The target was a type II toxin-antitoxin system RelE/ParE family toxin from Bacteroidota.

Target sequence: MNFNYTLHPAAQKEYEQSVKWYLKRSLKVASRFVQTVENGFDLICASPYLWPHKYKHYREYHLKKYPFTIVYSIEPTRNLVVIIAIYHQKRAPEKKFR

Starting nanobody, numbered sequentially along the chain: EVQLLESGGGLVQPGGSLRLSCAASGRLFLIRRMAWFRQAPGKERELVSEIRRNGRTNYADSVKGRFTISRDNSKNTLYLQMNSLKPEDTAVYYCNANDILNAGRDGYWGQGTLVTVSS

A model of the two together, with the target as the first chain:
């Protein structure tokens, strides 16, 4: 069963900031970054329980070629994945738990 | 920026078919979702169909089984195949796109193409 997803407002802002950062450097890199993140969302939604917990009910999906992690939670009764954070691995961990 | 240009509208008899096209240009890799809306005279604009970046589609109940949304990425073109057309489908059809950086905004709109279903 494929889940739907939504981004927590803070995760949306993080995503936008990262895309803008890559856009200032290279359109090609920005395009690859967006493709990688969006494919990550699709993989999570297809198999949301596949990735393990890291903290309570939050799960993490690590991007392969980028130093970013997608943090999400699952709302099973709503068939919904909530994207909590899209954070750079060098940032403080408290930003990934909302 | 994204620009959208619709084409393919016209006059068609009930039961007929028509294929709408929406040519997209600009910074397209940012697009998360594209859609067709329609507005009949005196009515509010309504969603007809949408397609997400991953190919997932959605349809208004009134068009399910009759309309098919699709996308050709090599031509940067969104399509709406409309079969078994009814007079109730008469409207101006608009192409719409939303991108990652403008979440919560109205998105980008084309100018529209008129579809008239009449005897």
């Amino acid at each position: 069963m494929n889940f739907n997803y939504t981004l927590h407002p803070a995760a949306q802002k993080e995503y936008e900031q990262s895309v803008k950062w890559y856009l200032k450097r290279s359109l090609k890199v920005a395009s690859r970054f967006v493709q990688t993140v969006e494919n990550g969302f699709d993989l999570i939604c297809a198999s949301p329980y596949l990735w393990p917990h890291k903290y309570k009910h939050y799960r993490e999906y690590h991007l392969k070629k980028y130093p970013f992690t997608i943090v999400y939670s699952i709302e099973p009764t709503r068939n919904l994945v909530v994207i909590i954070a899209i954070y750079h691995q060098k940032r403080a961990p408290e930003k990934k738990f909302r | 920026e994204v620009q959208l240009l619709e084409s393919g509208g016209g006059l068609v008899q009930p039961g007929g078919s028509l294929r709408l096209s929406c040519a997209a240009s600009g910074r397209l890799f940012l697009i998360r979702r594209m859609a067709w809306f329609r507005q009949a005279p005196g009515k509010e604009r309504e969603l007809v169909s949408e397609i997400r970046r991953n190919g997932r589609t959605n349809y208004a109940d009134s068009v399910k089984g009759r309309f098919t949304i699709s996308r050709d990425n090599s031509k940067n073109t969104l399509y709406l195949q409309m079969n078994s057309l009814k007079p109730e489908d008469t409207a101006v059809y608009y192409c719409n796109a939303n991108d990652i950086l403008n979440a919560g905004r109205d998105g980008y709109w084309g100018q529209g193409t008129l579809v008239t279903v009449s005897s």

All structures and binding effects described here were predicted by computer, and none was measured in a lab.

## Variant 1: Four arginines

The binder's Arg27 went to Glu, Arg32 to Asn, Arg53 to Met and Arg56 to Phe. In CDR1, Arg27 had touched target Leu23, and Arg32 had formed a salt bridge with target Glu38. In CDR2, Arg53 had leaned on that glutamate, while Arg56 had met target Asn2 and hydrogen-bonded to the Phe3 backbone.

The result was a poorer predicted binder, so the starting nanobody remained the working design. Met53 reached target Ser31, Val34 and Gln35, but the pose shifted and the other new residues made little contact. The lost polar bonds may have outweighed the gain.

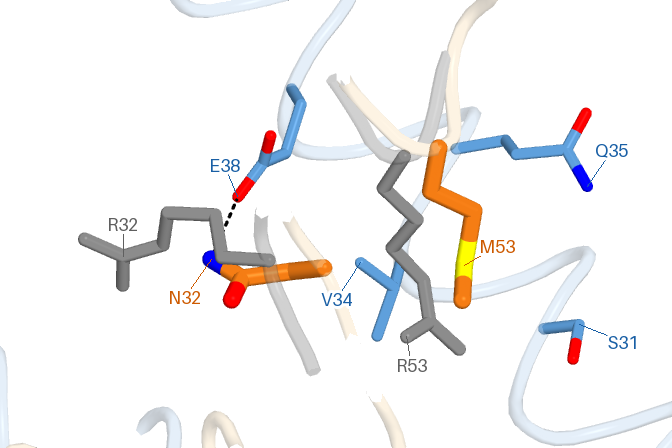
Arg53 to Met and Arg32 to Asn near target Ser31, Val34, Gln35 and Glu38, with old side chains gray, new ones orange and target residues blue. In every panel, a dashed line is a polar contact in that particular model; only those that persist from model to model count as bonds in the text.

## Variant 2: All three loops

Phe29 went to Leu, Arg53 to Asn, Asn54 to Arg and Ala103 to Tyr. Phe29 in CDR1 had covered target Leu23, Leu27, Ala30, Ser31 and Val34. Arg53 had touched target Glu38, Asn54 had hydrogen-bonded to target Asp42, and Ala103 in CDR3 had met target Gln12.

These edits were predicted to weaken binding and were dropped. Arg54 gained a salt bridge to Asp42, but Leu29 reached only Leu27, Asn53 and Tyr103 made scant contact, and binder Arg56 lost its backbone bond. Reduced hydrophobic coverage plausibly contributed.

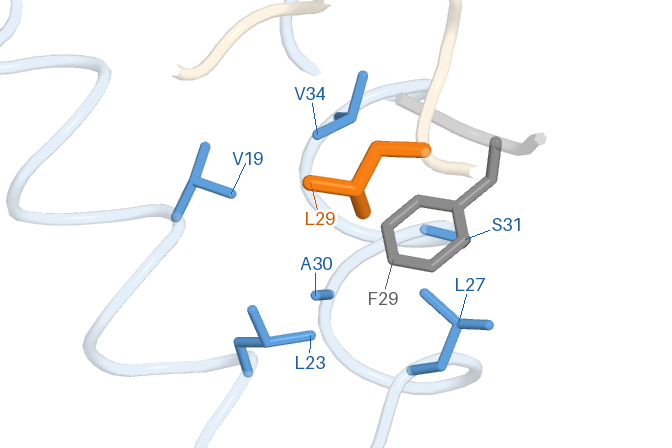
Phe29 to Leu beside target Leu23, Leu27 and Val34.

## Variant 3: Positions 54 and 101

Asn54 to Leu replaced the hydrogen-bond partner of target Asp42, and Leu101 to Phe enlarged a CDR3 residue lying against target Glu16, Val19 and Lys20.

Predicted binding was essentially unchanged, and the working design stood. Leu54 touched Asp42 without bonding, Phe101 kept the same neighbors, and binder Ile100 reached Val19. Small gains and losses may have canceled.

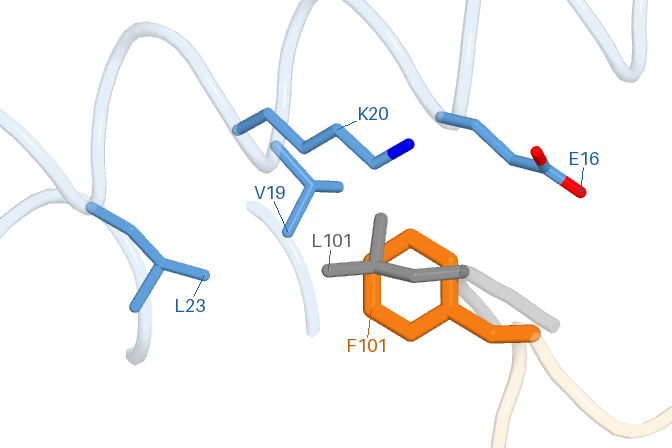
Leu101 to Phe beside target Glu16, Val19, Lys20 and Leu23.

## Variant 4: Mostly CDR1

Arg27 went to His, Phe29 to Pro, Leu30 to Phe and Arg56 to Ser. Arg27 and Phe29 had shared target Leu23, Leu30 had grazed target Val19 and Val34, and Arg56 had bonded to the target's Phe3 backbone.

This variant was a poorer predicted binder and was set aside. Phe30 took over much of Phe29's hydrophobic patch, while His27 met target Leu27 and Pro29 only target Ser31. Ser56 held no lasting contact. That loss, or proline's constraint on the loop, could explain the decline.

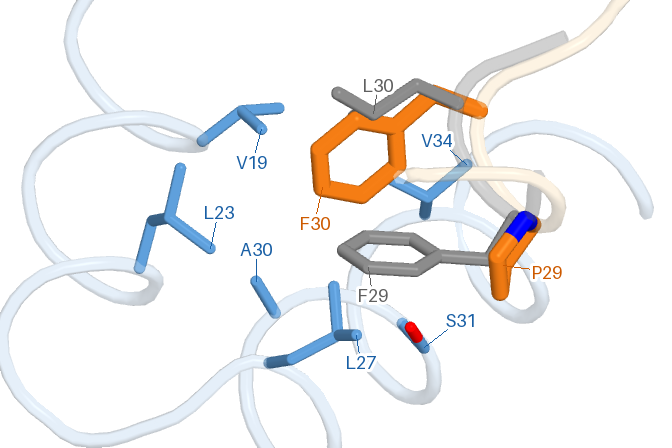
Leu30 to Phe and Phe29 to Pro near target Val19, Leu23, Leu27 and Ser31.

## Variant 5: Position 54 alone

Asn54 to Leu, at the hydrogen bond with target Asp42, was now tried by itself.

It was predicted to weaken binding and was not kept. Leucine still lay against Asp42, probably a poor match for a charged carboxylate. By comparison, Phe101 seemed to have offset this cost in variant 3.

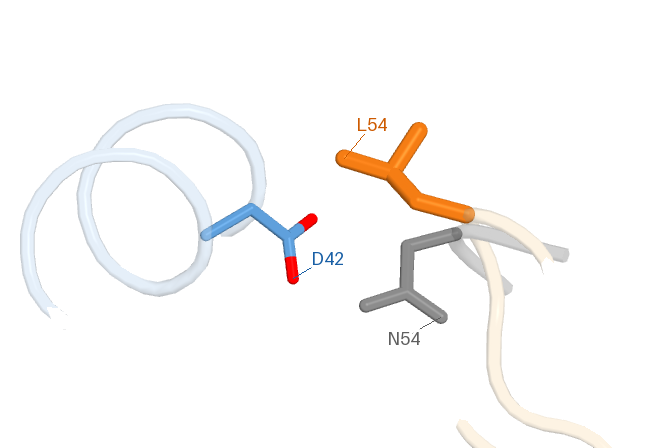
Asn54 to Leu beside target Asp42.

## Variant 6: Position 32 alone

Arg32 to Val replaced the CDR1 residue that had formed a salt bridge with target Glu38.

The edit made no appreciable difference to predicted binding, so the working design stayed. Val32 only brushed Glu38, and binder Ile100 picked up target Val19. The bridge apparently added little, as is common when water competes for the charges.

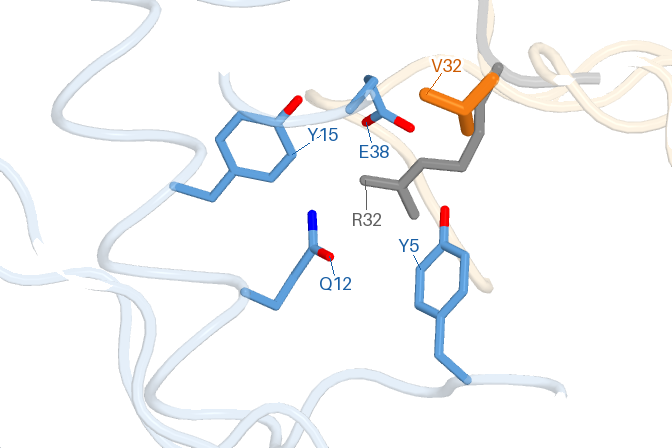
Arg32 to Val near target Tyr5, Gln12, Tyr15 and Glu38.

## Variant 7: Four hydrophobic side chains

Arg32 to Val, Asn54 to Leu and Leu101 to Phe returned, at the contacts with target Glu38, Asp42 and the helix around Val19. With them came Ile100 to Val in CDR3. Ile100 had touched target Tyr15 and Val34, with a hydrogen bond from its backbone to Gln12.

The combination was a better predicted binder and became the working design. Val100 kept those contacts and added target Glu16 and Val19, while Phe101 extended to target Leu23. Val32 rested on Glu38, and Leu54 moved from Asp42 to target Gln35, Glu38 and Asn39. Binder Arg52 gained a hydrogen bond to target Tyr5, although Phe29 let go of target Ala30 and Val34. The smaller valine may have let the loops settle differently, but its edit was never tested alone.

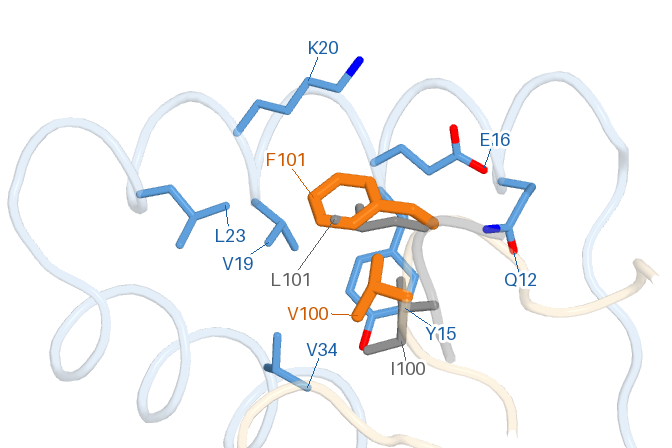
Ile100 to Val and Leu101 to Phe against target Tyr15, Glu16, Val19, Leu23 and Val34.

## Variant 8: Along CDR2

Arg53 went to Asn, Leu54 to Met, Arg56 to Ser and Asn58 to Phe. Arg53 had hydrogen-bonded to target Ser31 and Gln35, and Arg56 to the target's Phe3 backbone. Leu54 had its three new neighbors, while Asn58 had skimmed target Asn4.

Binding was predicted to weaken, and the edits were discarded. Asn53 touched only target Glu38 and Met54 only target Asn39, while Ser56 and Phe58 hardly engaged. Asparagine and serine were probably too short to replace the arginines' bonds.

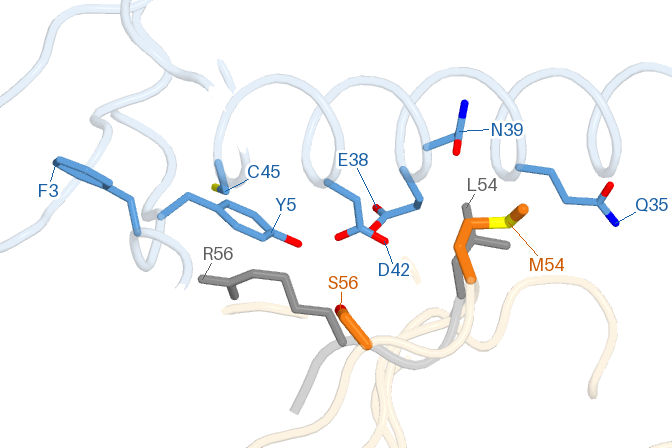
Leu54 to Met and Arg56 to Ser near target Phe3, Gln35, Asn39 and Asp42.

## Variant 9: Serine at 101

Phe101 to Ser replaced the ring spanning target Glu16, Val19, Lys20 and Leu23.

This gave a far poorer predicted binder, so phenylalanine stayed. Serine merely grazed target Gln12 and Glu16. It likely left the helix's nonpolar surface, including the carbon stems of its charged residues, uncovered.

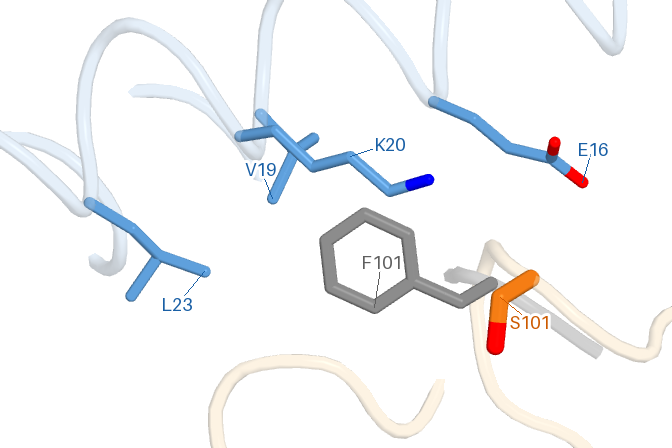
Phe101 to Ser beside target Glu16, Val19, Lys20 and Leu23.

## Variant 10: Further along CDR3

Asn102 went to His and Ala103 to Thr. Asn102 had no stable partner on the target, and Ala103 by now only brushed target Gln12.

The pair was predicted to strengthen binding and entered the working design. His102 still lacked a partner and Thr103 still skimmed Gln12, so the contacts did not explain the gain.

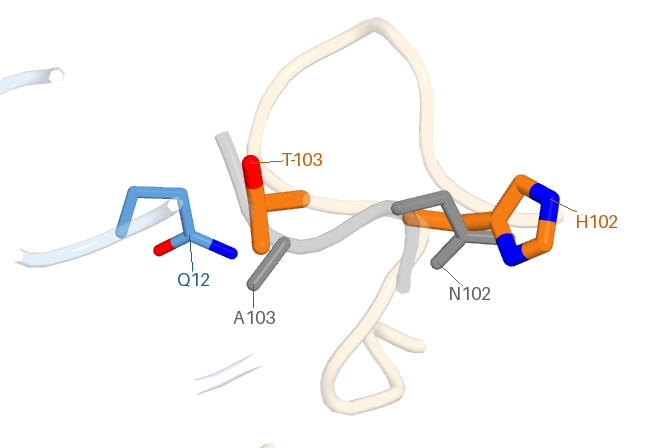
Ala103 to Thr and Asn102 to His near target Gln12.

## Variant 11: Histidine at 100

Val100 to His changed the residue that sat among target Tyr15, Glu16, Val19 and Val34 and bonded through its backbone to Gln12.

The variant was a much poorer predicted binder, and valine was retained. No reliable bound arrangement emerged, leaving the new contacts unknown. A larger, polar ring may not have fitted this largely hydrophobic site.

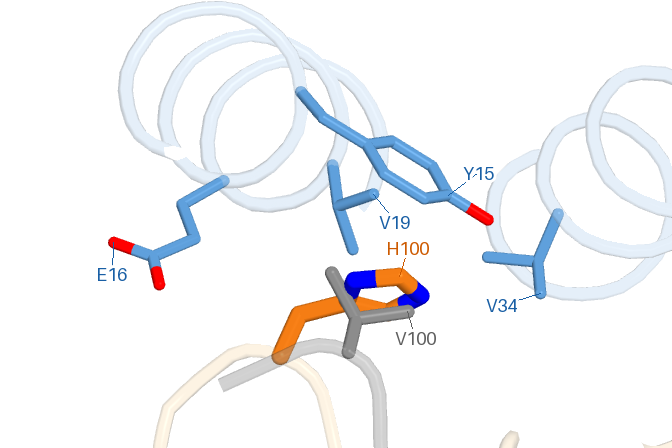
Val100 to His with target Tyr15, Glu16, Val19 and Val34.

## Variant 12: Aspartate at 29

Phe29 to Asp put a charge in CDR1, where the ring's contacts had narrowed to target Leu23 and Leu27.

This edit was predicted to strengthen binding and was carried forward. Asp29 kept Leu27 and hydrogen-bonded through its backbone to target Ser31, while binder Leu30 gained target Leu27 and Ala30. The benefit probably came from a repositioned loop, with Leu30 covering the hydrophobic patch. Leucine and proline had been tried here only alongside other edits, when Phe29 still covered more of the target.

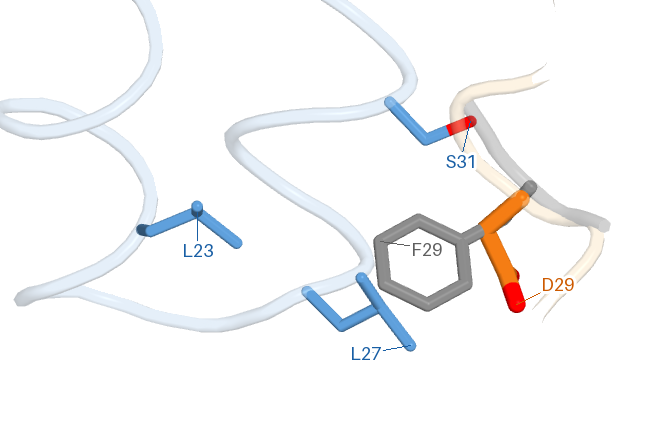
Phe29 to Asp beside target Leu23, Leu27 and Ser31.

## Variant 13: Positions 52 and 100

Arg52 went to Tyr and Val100 to Arg. In CDR2, Arg52 had hydrogen-bonded to target Tyr5 and formed a salt bridge with Glu38. Val100 had nestled among target Tyr15, Glu16, Val19 and Val34.

Together they were predicted to weaken binding sharply, and neither was kept. Tyr52 scarcely reached Tyr5. Arg100 took over the bonds to Tyr5 and Glu38 but abandoned Glu16, Val19 and Val34, suggesting that relocated polar bonds could not repay the lost packing.

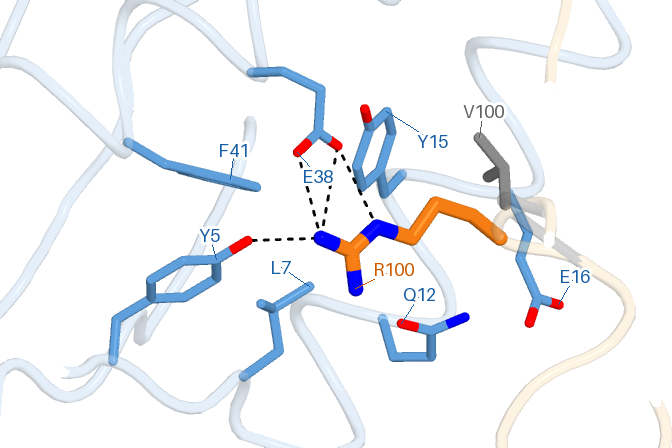
Val100 to Arg near target Tyr5, Gln12, Tyr15 and Glu38.

## Variant 14: Tryptophan at 100

Val100 to Trp placed an aromatic side chain where valine had met target Tyr15, Glu16, Val19 and Val34.

A far poorer predicted binder resulted, leaving the working design unchanged. The nanobody could not be placed on the target with confidence. Since tryptophan is largely hydrophobic, bulk seemed the likeliest problem shared with histidine and arginine.

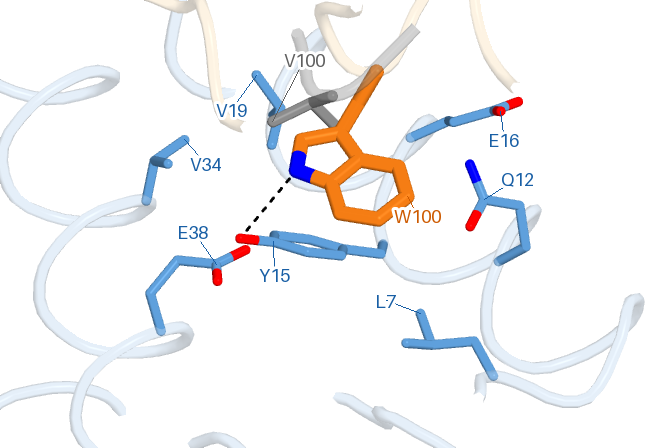
Val100 to Trp with target Gln12, Tyr15, Val19 and Val34.

## Variant 15: Across the loops

Leu30 went to Ile, Arg52 to Asn, Phe101 to Tyr and Thr103 to Leu. Leu30 had covered target Leu23, Leu27 and Ala30, and Arg52 had held target Tyr5 and Glu38. Phe101 had lain along the helix from target Glu16 to Leu23, and Thr103 had grazed target Gln12.

The set was predicted to weaken binding greatly and was dropped. Ile30 touched Leu23 and target Val34, and Asn52 traded both partners for a hydrogen bond to target Asp42. Tyr101 bonded to the target backbone at Glu16 and Lys20 but lost Leu23, while Leu103 stayed peripheral. Several losses probably added up.

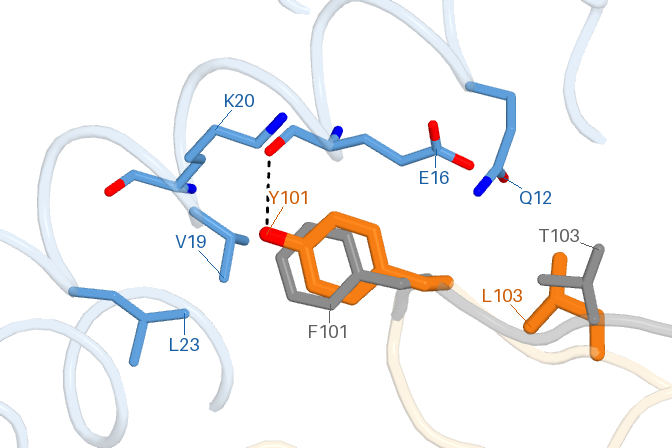
Phe101 to Tyr and Thr103 to Leu near target Gln12, Glu16, Lys20 and Leu23.

## Variant 16: Serine at 101 revisited

Phe101 to Ser was repeated in the updated working design, where the ring still covered target Glu16, Val19, Lys20 and Leu23.

It again made a poorer predicted binder, though less drastically, and was rejected. Ser101 only brushed Glu16. Binder Leu30 gained target Ser31, which may have cushioned the loss.

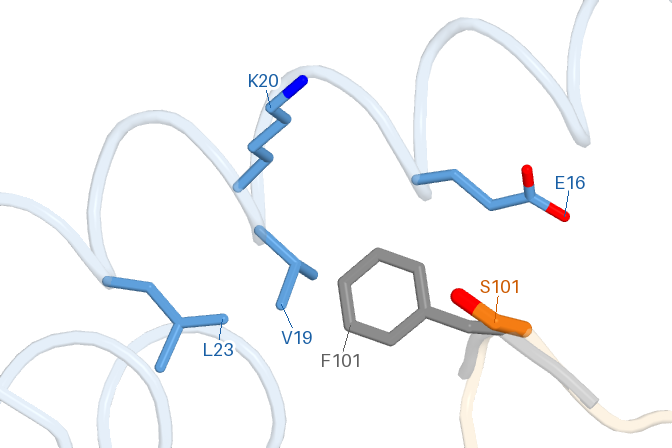
Phe101 to Ser near target Glu16, Val19, Lys20 and Leu23.

## What the predictions favored

The best design was variant 12, a far better predicted binder than the starting nanobody, with a confidently modeled interface. It carried Phe29 to Asp, Arg32 to Val, Asn54 to Leu, Ile100 to Val, Leu101 to Phe, Asn102 to His and Ala103 to Thr.

Final sequence: EVQLLESGGGLVQPGGSLRLSCAASGRLDLIVRMAWFRQAPGKERELVSEIRRLGRTNYADSVKGRFTISRDNSKNTLYLQMNSLKPEDTAVYYCNANDVFHTGRDGYWGQGTLVTVSS

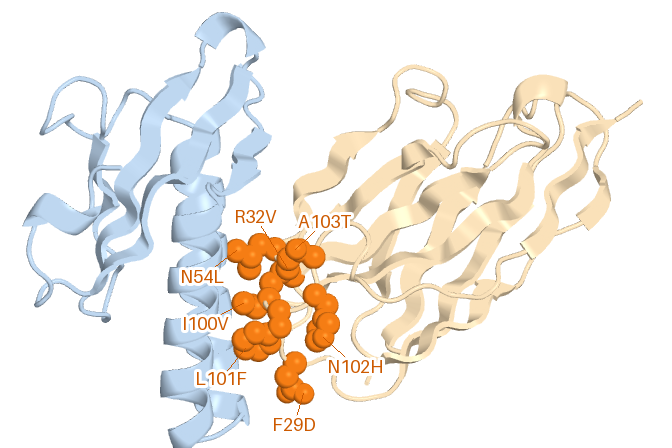
The final complex, with the target pale blue, the binder pale orange and side chains that differ from the start as orange spheres.

In CDR3, the predictions favored a small hydrophobic residue at 100, against target Tyr15, Val19 and Val34, followed by phenylalanine at 101 reaching toward target Leu23. In CDR1, they favored Leu30 on the target's Leu23, Leu27 and Ala30, with the backbone of Asp29 bonded to target Ser31. His102 and Thr103 helped as a pair, for no visible reason.

The target's polar side appeared to suit long, hydrogen-bonding side chains in CDR2: Arg52 for target Tyr5 and Glu38, Arg53 for target Ser31 and Gln35, and Arg56 for target Phe3, Asn4 and Asp42. Every variant that replaced one was a poorer predicted binder, though always with other edits present. The predictions also argued against bulky residues at 100, serine at 101, and leucine at 54 without accompanying edits.